Side-chain swaps in a nanobody modelled against ribosomal protein uL22c

The target is the large ribosomal subunit protein uL22c from Nitzschia, possibly a single domain of it: MKKLKKSTFTIKYIKMSPYKLRRVANQLKNCSYKQALKILEFSSYRAAFPLWKTLNSFVSNIIYQQNIKVDNIFIEQIFINEGPKQKKFRIASRGRIHKILKSTSHITMTLKYNI

The starting binder is a nanobody (VHH): QVQLVETGGGSVQAGDSLTLSCAASERTFSLILMGWYRQVPGKEREPVAALPIFFGITNYADSVEGRFTISRDNAKNTMYLRMSSLKPEDTAVYYCAAVLLRSYYELKQYWGQGTQVTVSS

The two are predicted to dock like this:
């Protein structure tokens, strides 16, 4: 008999705005791992790749922790929180320095799986 | 089909160092996990260290953190486990493991044959 487990993971400081990430992440709610990968592979949004990398990073942690005895991975919950803005400086015309604020985000997923 | 070959095992004394190597037969972008596990006879395999393939931090078992270092040479398609300050309780068969995302989004797991590490007091 297989046990059902849940794990929640967060990765912080992704260099992309929460808005851009949320529009793709919202499509992943209540999807199986396979469904989520299909959505991300065929998405035209730039946010698909960071989410793909994040999803597979969390899955690798589950596989490691559960001694490679993992089945039926499902995304129960995913949400994006706003992170701190990063300062960037660029040299503009006439040698001026412009300060630019770049958004960051924190991605949290709750994954269900059987062991 | 991925083949994993471990080398570098042997017998050493407590306090010594060893470096294990795991060569993979092919490079793949579908790799989900690559890491080291160990098994003492009569017990289940336990995780030792896992390499971050994407985002994330290298994972170590509490018993080896600070003493073992996992790394990868992508050019040689080889993973390493540098084991320092070895203790008799580190005696086990060490296995290289890989999990790949295959066709139709199936996860497939592969194990090496294992290499013996023996640490005498």
């Amino acid at each position: 008999m297989k046990k059902l487990k849940k794990s929640t993971f967060t990765i912080k400081y992704i260099k992309m705005s929460p808005y851009k990430l949320r529009r793709v992440a919202n499509q992943l709610k209540n999807c199986s791992y396979k469904q989520a990968l299909k959505i991300l592979e065929f998405s035209s949004y730039r946010a698909a790749f960071p989410l793909w990398k994040t999803l597979n990073s969390f899955v690798s942690n589950i596989i490691y922790q559960q001694n490679i005895k993992v089945d039926n991975i499902f995304i129960e919950q995913i949400f994006i929180n706003e992170g701190p803005k990063q300062k960037k400086f660029r040299i503009a015309s006439r040698g001026r320095i412009h300060k630019i604020l770049k958004s960051t985000s924190h991605i949290t997923m709750t994954l269900k799986y059987n062991i | 089909q991925v083949q994993l070959v471990e080398t570098g095992g042997g017998s050493v004394q407590a306090g010594d160092s060893l470096t294990l190597s795991c060569a993979a037969s092919e490079r793949t972008f579908s790799l989900i996990l690559m890491g080291w596990y160990r098994q003492v006879p009569g017990k289940e395999r336990e995780p030792v260290a896992a390499l971050p393939i994407f985002f994330g931090i290298t994972n170590y078992a509490d018993s080896v953190e600070g003493r073992f270092t996992i790394s990868r040479d992508n050019a040689k398609n080889t993973m390493y486990l540098r084991m320092s300050s070895l203790k008799p309780e580190d005696t086990a068969v060490y296995y290289c493991a890989a999990v790949l995302l295959r066709s139709y989004y199936e996860l497939k797991q592969y194990w090496g044959q294992g290499t013996q590490v023996t640490v005498s007091s």

The site is mainly helical, comprising target Y33 to E41 and W52 to Q65, with the strand residues I11 and I14 on one side and a loop around N67 on the other. The binder meets it with all three CDR loops and part of its framework. Residues are numbered sequentially along each chain, with no antibody scheme. All structures and binding effects here are computed, and none is measured. Each trial makes swaps in the working design, the best binder so far, and is compared with it.

Trial 1, Y105Q in CDR3, is disfavored by the calculation. Binder Y105 lies against target K34, L37 and K38 and hydrogen-bonds to E41. Glutamine keeps that bond but loses K38, and some contacts shift elsewhere. The ring's broad surface therefore seems to add something that the hydrogen bond alone cannot supply.

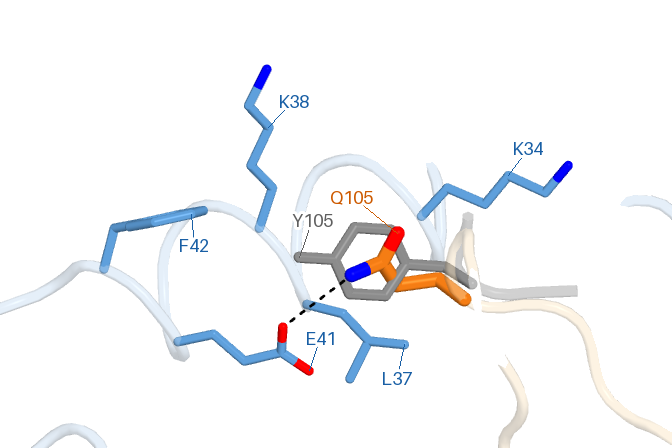
Y105Q beside target K34, L37, K38 and E41, with the old side chain gray, the new one orange and target residues blue. These views use one predicted model apiece and draw its polar contacts as dashes; a bond that most other predictions lack is treated as absent in the text.

In trial 2, L101P in CDR3, predicted affinity falls sharply. Binder L101 rests on target L37, whereas the proline variant yields no reliable complex. Proline restricts the backbone and removes an amide hydrogen, so it may distort the loop.

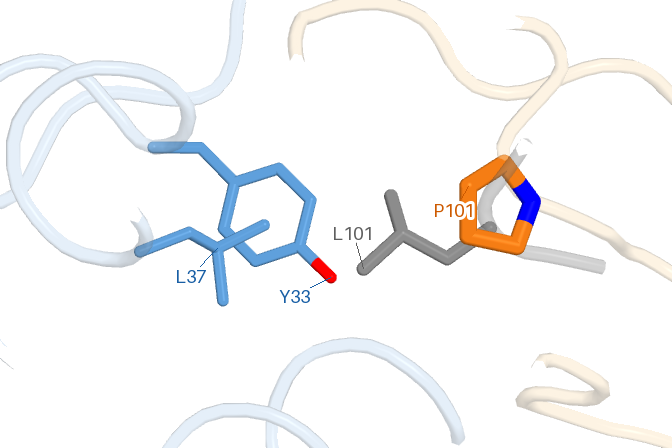
L101P near target Y33 and L37.

Trial 3 introduces L107R, also in CDR3, and is strongly disfavored. The leucine sits against target Y33, and with arginine the binder cannot be placed with confidence. A long, charged side chain is probably a poor match for this nonpolar contact.

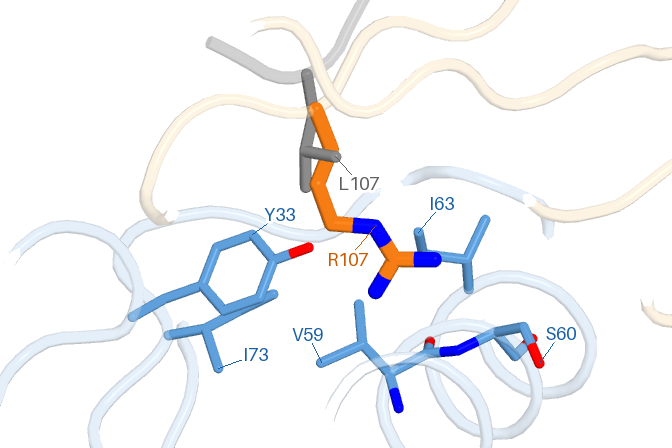
L107R laid onto the earlier design's pose, with target Y33, V59 and I63.

With L107E in trial 4, predicted affinity again drops steeply. No dependable pose emerges to replace leucine's contact with target Y33. Since both charges fare badly, the likely problem is burying a charge of either sign.

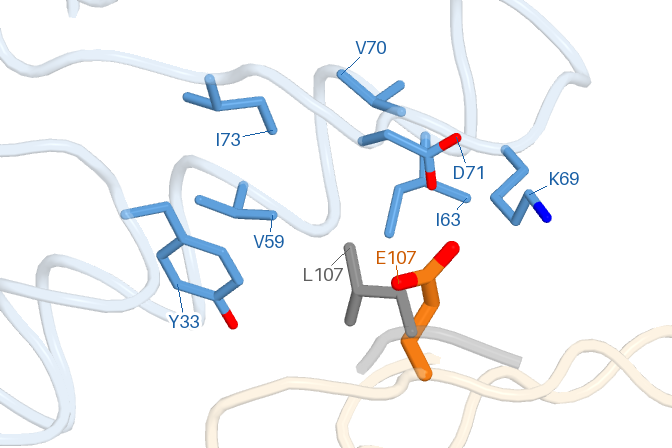
L107E among target Y33, V59, I63 and V70.

Trial 5, F55D in CDR2, lowers predicted affinity. Binder F55 nestles among target I11, I14, K53 and T54, and its backbone hydrogen-bonds to S57. Aspartate only grazes S57. It appears too short and polar to cover the isoleucines, and it forms no salt bridge with the nearby lysine.

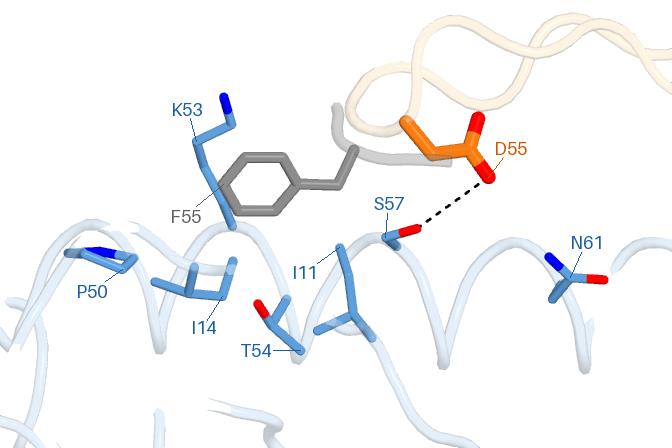
F55D with target I11, I14, K53, T54 and S57.

Trial 6, F55E, is heavily disfavored by the calculation. The ring's contacts around target I11 and I14 give way to an uncertain pose. Extra reach evidently does not help a carboxylate here, although the contacts do not explain why it fares worse than aspartate.

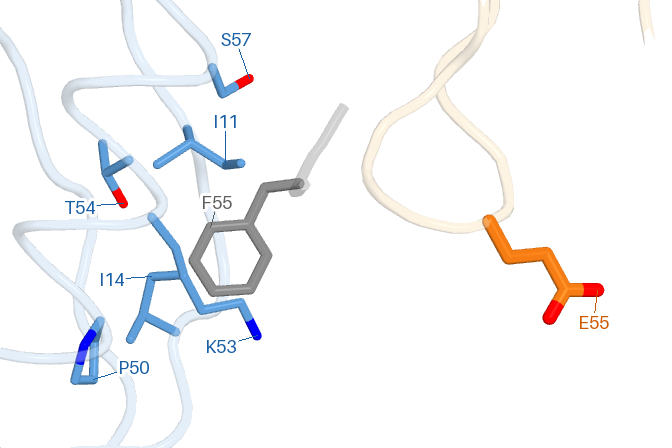
F55E laid onto the earlier design's pose, with target I11, I14 and K53.

Trial 7 combines L31G+K108Y, in CDR1 and CDR3, and predicted affinity falls. Neither position touches the target consistently before or after, yet the binder adopts a different pose. An indirect effect on loop shape is possible, but it cannot be assigned to either swap.

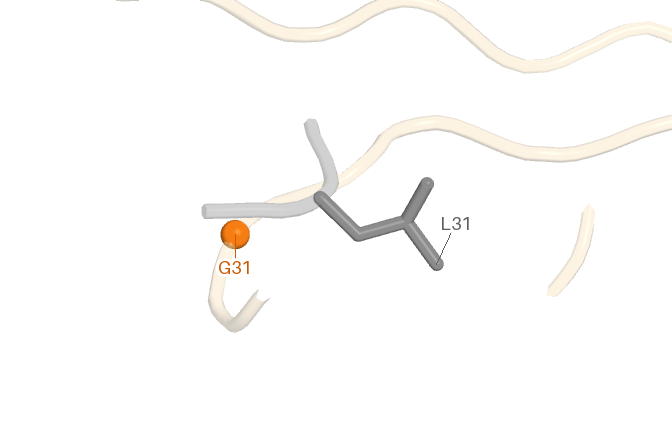
L31G with the old binder laid onto the new pose and no target residue close enough to draw.

For trial 8, L107F, the calculation gives a large loss of affinity. Phenylalanine is nonpolar like the leucine that contacts target Y33, but it gives no trustworthy pose. The position thus seems to select for size and shape as well as hydrophobicity.

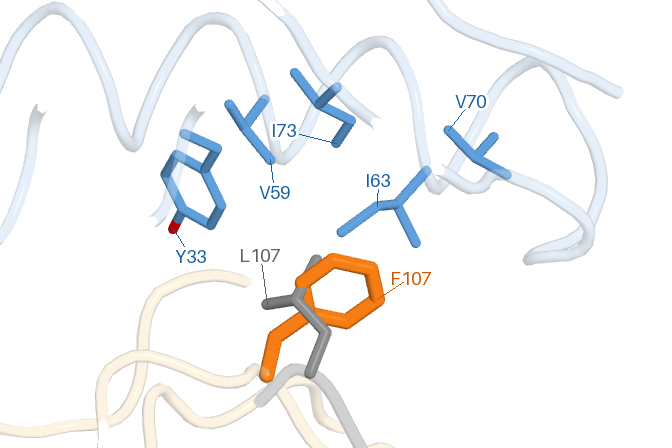
L107F near target Y33, V59, I63 and V70.

Trial 9, Q109L in CDR3, raises predicted affinity and becomes the working design. Glutamine lay against target I68, while leucine only brushes I63 and N67. The pose shifts around target Y64, which gains backbone hydrogen bonds with binder W36 and A49 and packing with Y37, and loses its contacts with binder N59 and A61. Binder F54 also leaves target N56. The benefit probably comes from this reseating more than from leucine's own contacts.

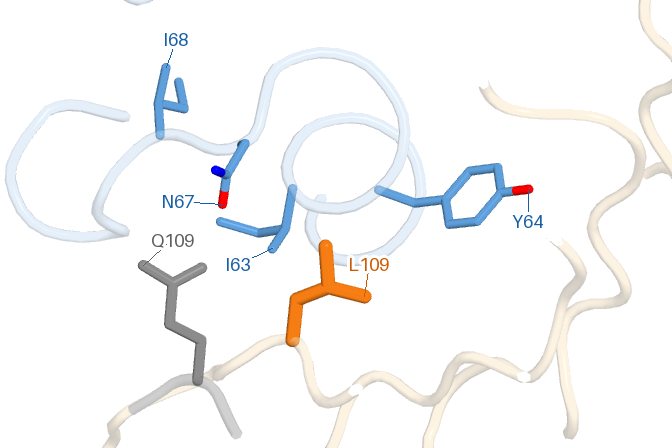
Q109L beside target I63, Y64, N67 and I68.

Trial 10, L101V, leaves predicted affinity about the same and is not kept. In the shifted pose, binder L101 reaches target L37 and W52, and the shorter valine retains only W52. Binder F55 also loses touch with target P50. The L37 contact looks dispensable, which supports a backbone explanation for the proline result.

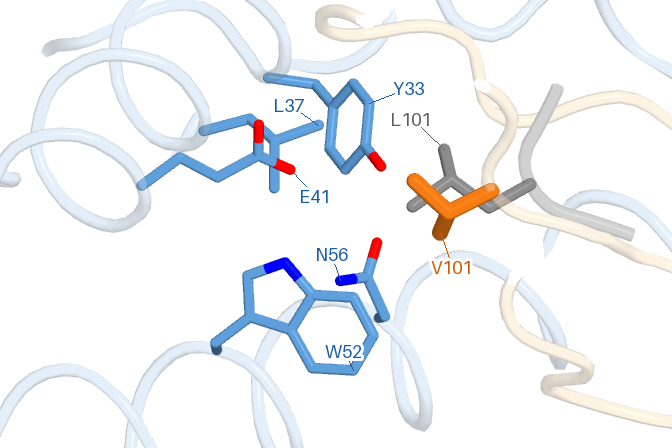
L101V with target L37 and W52.

Trial 11 repeats L107R in the new working design, and it is strongly disfavored. Binder L107 now sits among target Y33, V59, I63 and V70, and arginine once more leaves the pose unresolved. This hydrophobic pocket offers little to compensate for stripping water from a charge.

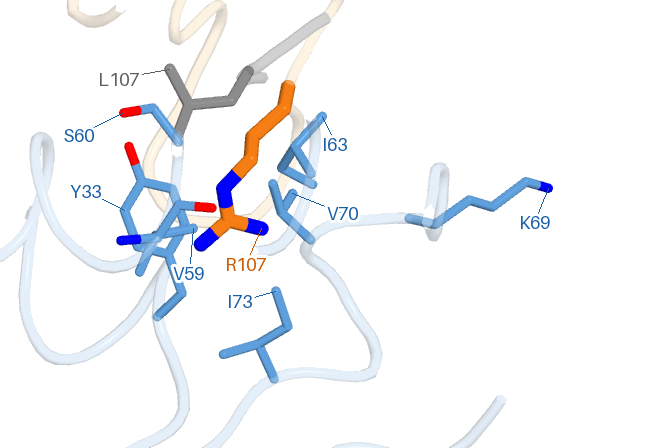
L107R laid onto the earlier design's pose, with target Y33, V59, I63 and V70.

Trial 12, F55Y, is favored by the calculation and is carried forward alongside Q109L. Tyrosine keeps the packing against target I11, I14, K53 and T54 and the backbone bond to S57. It gives up P50 but adds a hydrogen bond to K53. The gain plausibly reflects a polar contact added with the aromatic ring still in place.

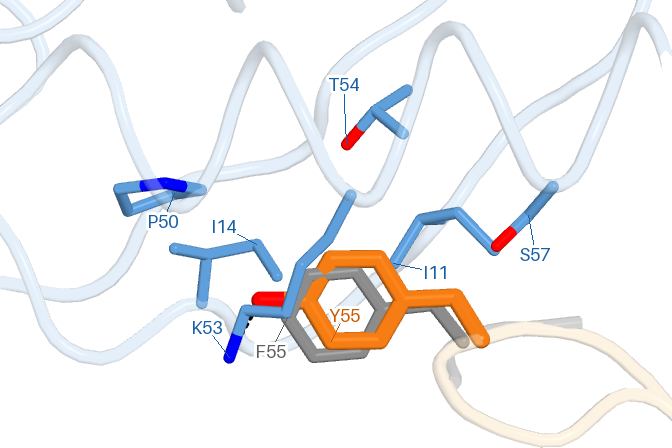
F55Y among target I11, I14, P50, K53, T54 and S57.

In trial 13, E106D in CDR3, predicted affinity is essentially unchanged, and the working design stands. Neither acid makes a lasting contact with the target, so shortening the side chain while keeping its charge presumably matters little.

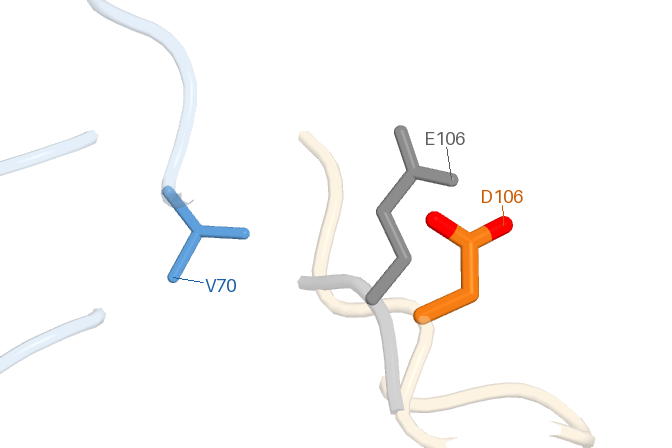
E106D near target V70.

Trial 14, L109F, brings a steep fall in predicted affinity. Leucine's light contact with target I63 and N67 is replaced by ring packing against I68. Hydrogen bonds also appear from the binder V48 backbone to target Y64 and from binder Y105 to target E41. These gains do not explain the loss, though the rigid ring may be hard to accommodate.

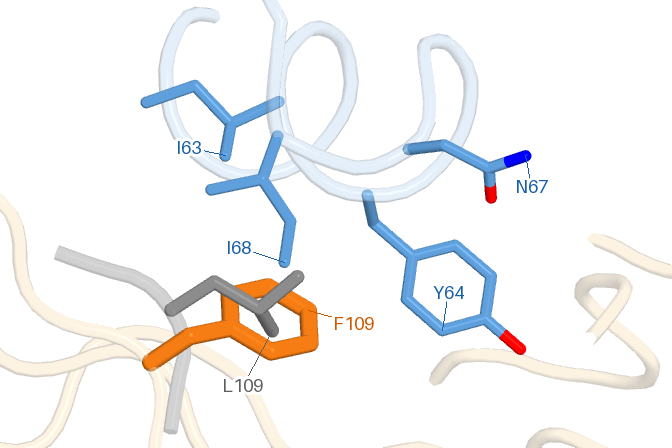
L109F beside target I63, N67 and I68.

Trial 15 pairs L107Y+L109M and is strongly disfavored. Tyrosine keeps target Y33 and I63 and hydrogen-bonds to the V70 backbone, but loses V59. Methionine only skims target I63, Y64 and I68. Although CDR2 gains contacts with target S57, binder I32 and L101 leave target W52, and binder V99 leaves target S60. A ring at 107 may push the loops out of place, but the two swaps cannot be separated.

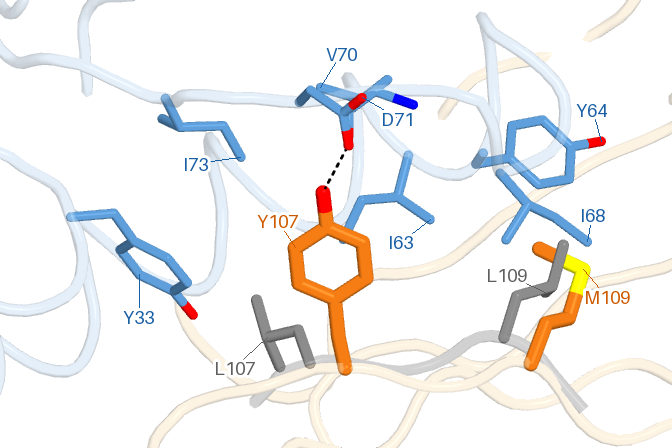
L107Y+L109M with target Y33, I63, Y64, I68 and V70.

Trial 16, I32T in CDR1, is roughly neutral in the calculation and is not adopted. Isoleucine packs against target W52, N56 and S60, whereas threonine hydrogen-bonds to S60. The binder V48 backbone also gains a bond to target Y64. On this partly polar surface, hydrogen bonding appears to offset the lost packing.

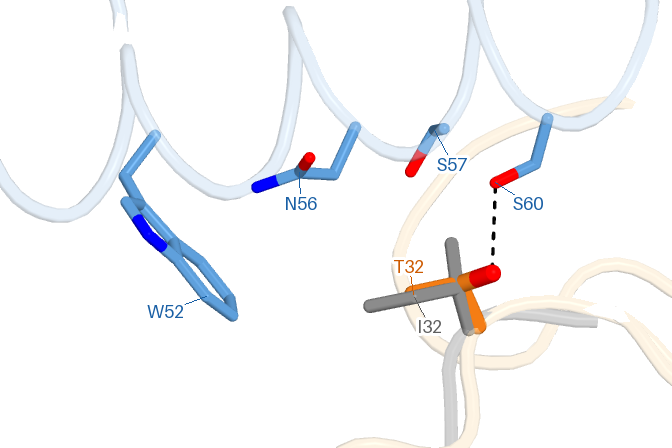
I32T near target W52, N56 and S60.

With G56F in CDR2, trial 17 shows no clear change in predicted affinity, so glycine stays. Neither residue engages the target steadily. Neighbouring binder Y55 trades its backbone bond to target S57 for a hydrogen bond to T54, and small gains elsewhere bring no net benefit. The added ring seems to have nothing to cover.

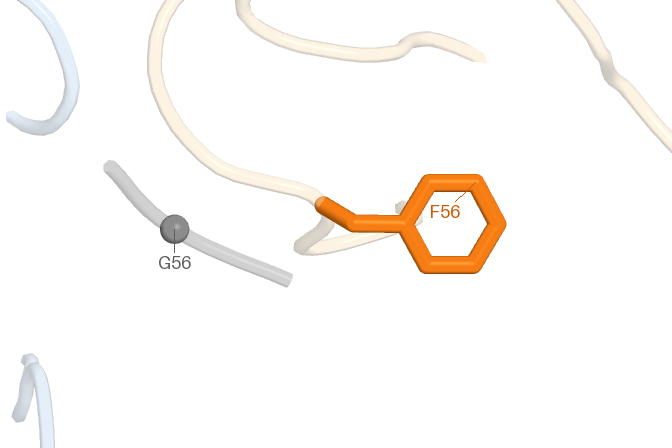
G56F with the old binder laid onto the new pose and no target residue close enough to draw.

In trial 18, Y55E+L107W, predicted affinity falls sharply. No credible pose replaces the one in which binder Y55 covers target I11 and I14 and binder L107 meets target Y33, V59 and I63. Either swap could be responsible, since glutamate at 55 and a ring at 107 have each been disfavored alone.

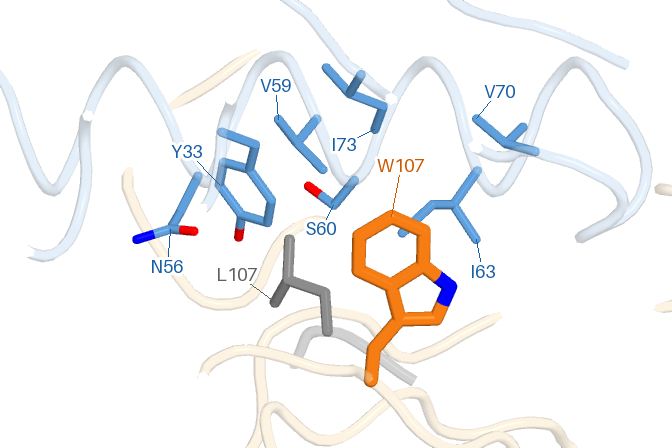
L107W near target Y33, V59, I63 and V70.

Trial 19, P52L+Y55F in CDR2, raises predicted affinity and becomes the working design. Binder P52 had no stable contact, while leucine packs against target S57. The restored phenylalanine lies against target I11, K53, T54 and S57, without tyrosine's hydrogen bonds or its I14 contact. Binder L33 gains target N61, and binder Y37 and R45 gain target N67, while binder I32 loses target W52 and binder L101 loses target L37. Tyrosine was favored over phenylalanine earlier, so P52L is a plausible source of the gain, but it is not tested alone.

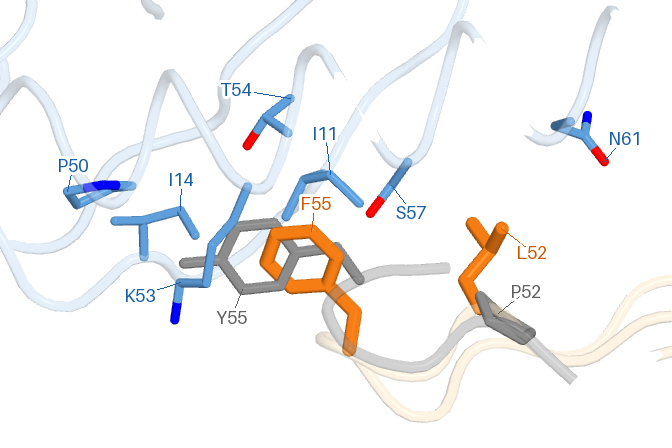
P52L+Y55F with target I11, K53, T54, S57 and N61.

This design is the best overall. It differs from the start by P52L+Q109L, with a much higher predicted affinity and a confidently modelled interface: QVQLVETGGGSVQAGDSLTLSCAASERTFSLILMGWYRQVPGKEREPVAALLIFFGITNYADSVEGRFTISRDNAKNTMYLRMSSLKPEDTAVYYCAAVLLRSYYELKLYWGQGTQVTVSS

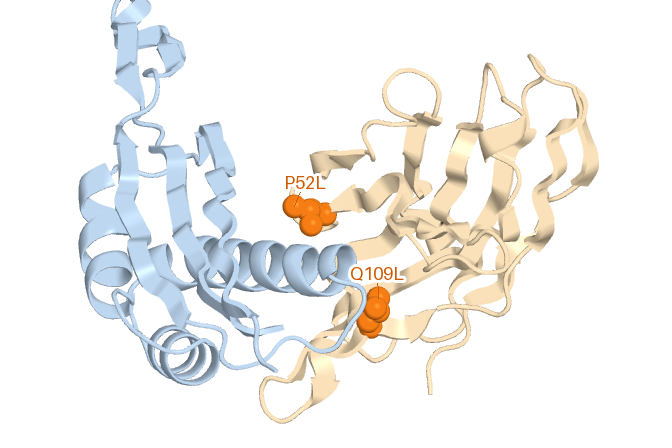
The final complex, with the target pale blue, the binder pale orange and the side chains that differ from the start as orange spheres.

Against this target, the predictions favor a binder that covers several nonpolar patches with closely matched side chains. Binder 107 needs leucine, among the residues tried, to fit target Y33, V59 and I63. Binder 55 needs an aromatic ring against target I11, K53 and T54, with tyrosine favored beside P52 and phenylalanine working well beside L52. Tyrosine is preferred to glutamine at binder 105, where it covers target L37 and K38 and can bond to E41. Leucine is favored at binder 109, apparently because it lets the framework settle around target Y64, which binder W36, Y37, V48 and A49 hold through hydrogen bonds. There is more latitude at binder 101, which accepts leucine or valine against target W52, and at binder 32, which accepts isoleucine or threonine against target S60.

The calculations argue against charges or aromatic rings at binder 107, acids at 55, proline at 101 and phenylalanine at 109. Swaps at the non-contacting positions 56 and 106 offer no predicted gain, and extra contacts elsewhere do not by themselves signal a better design.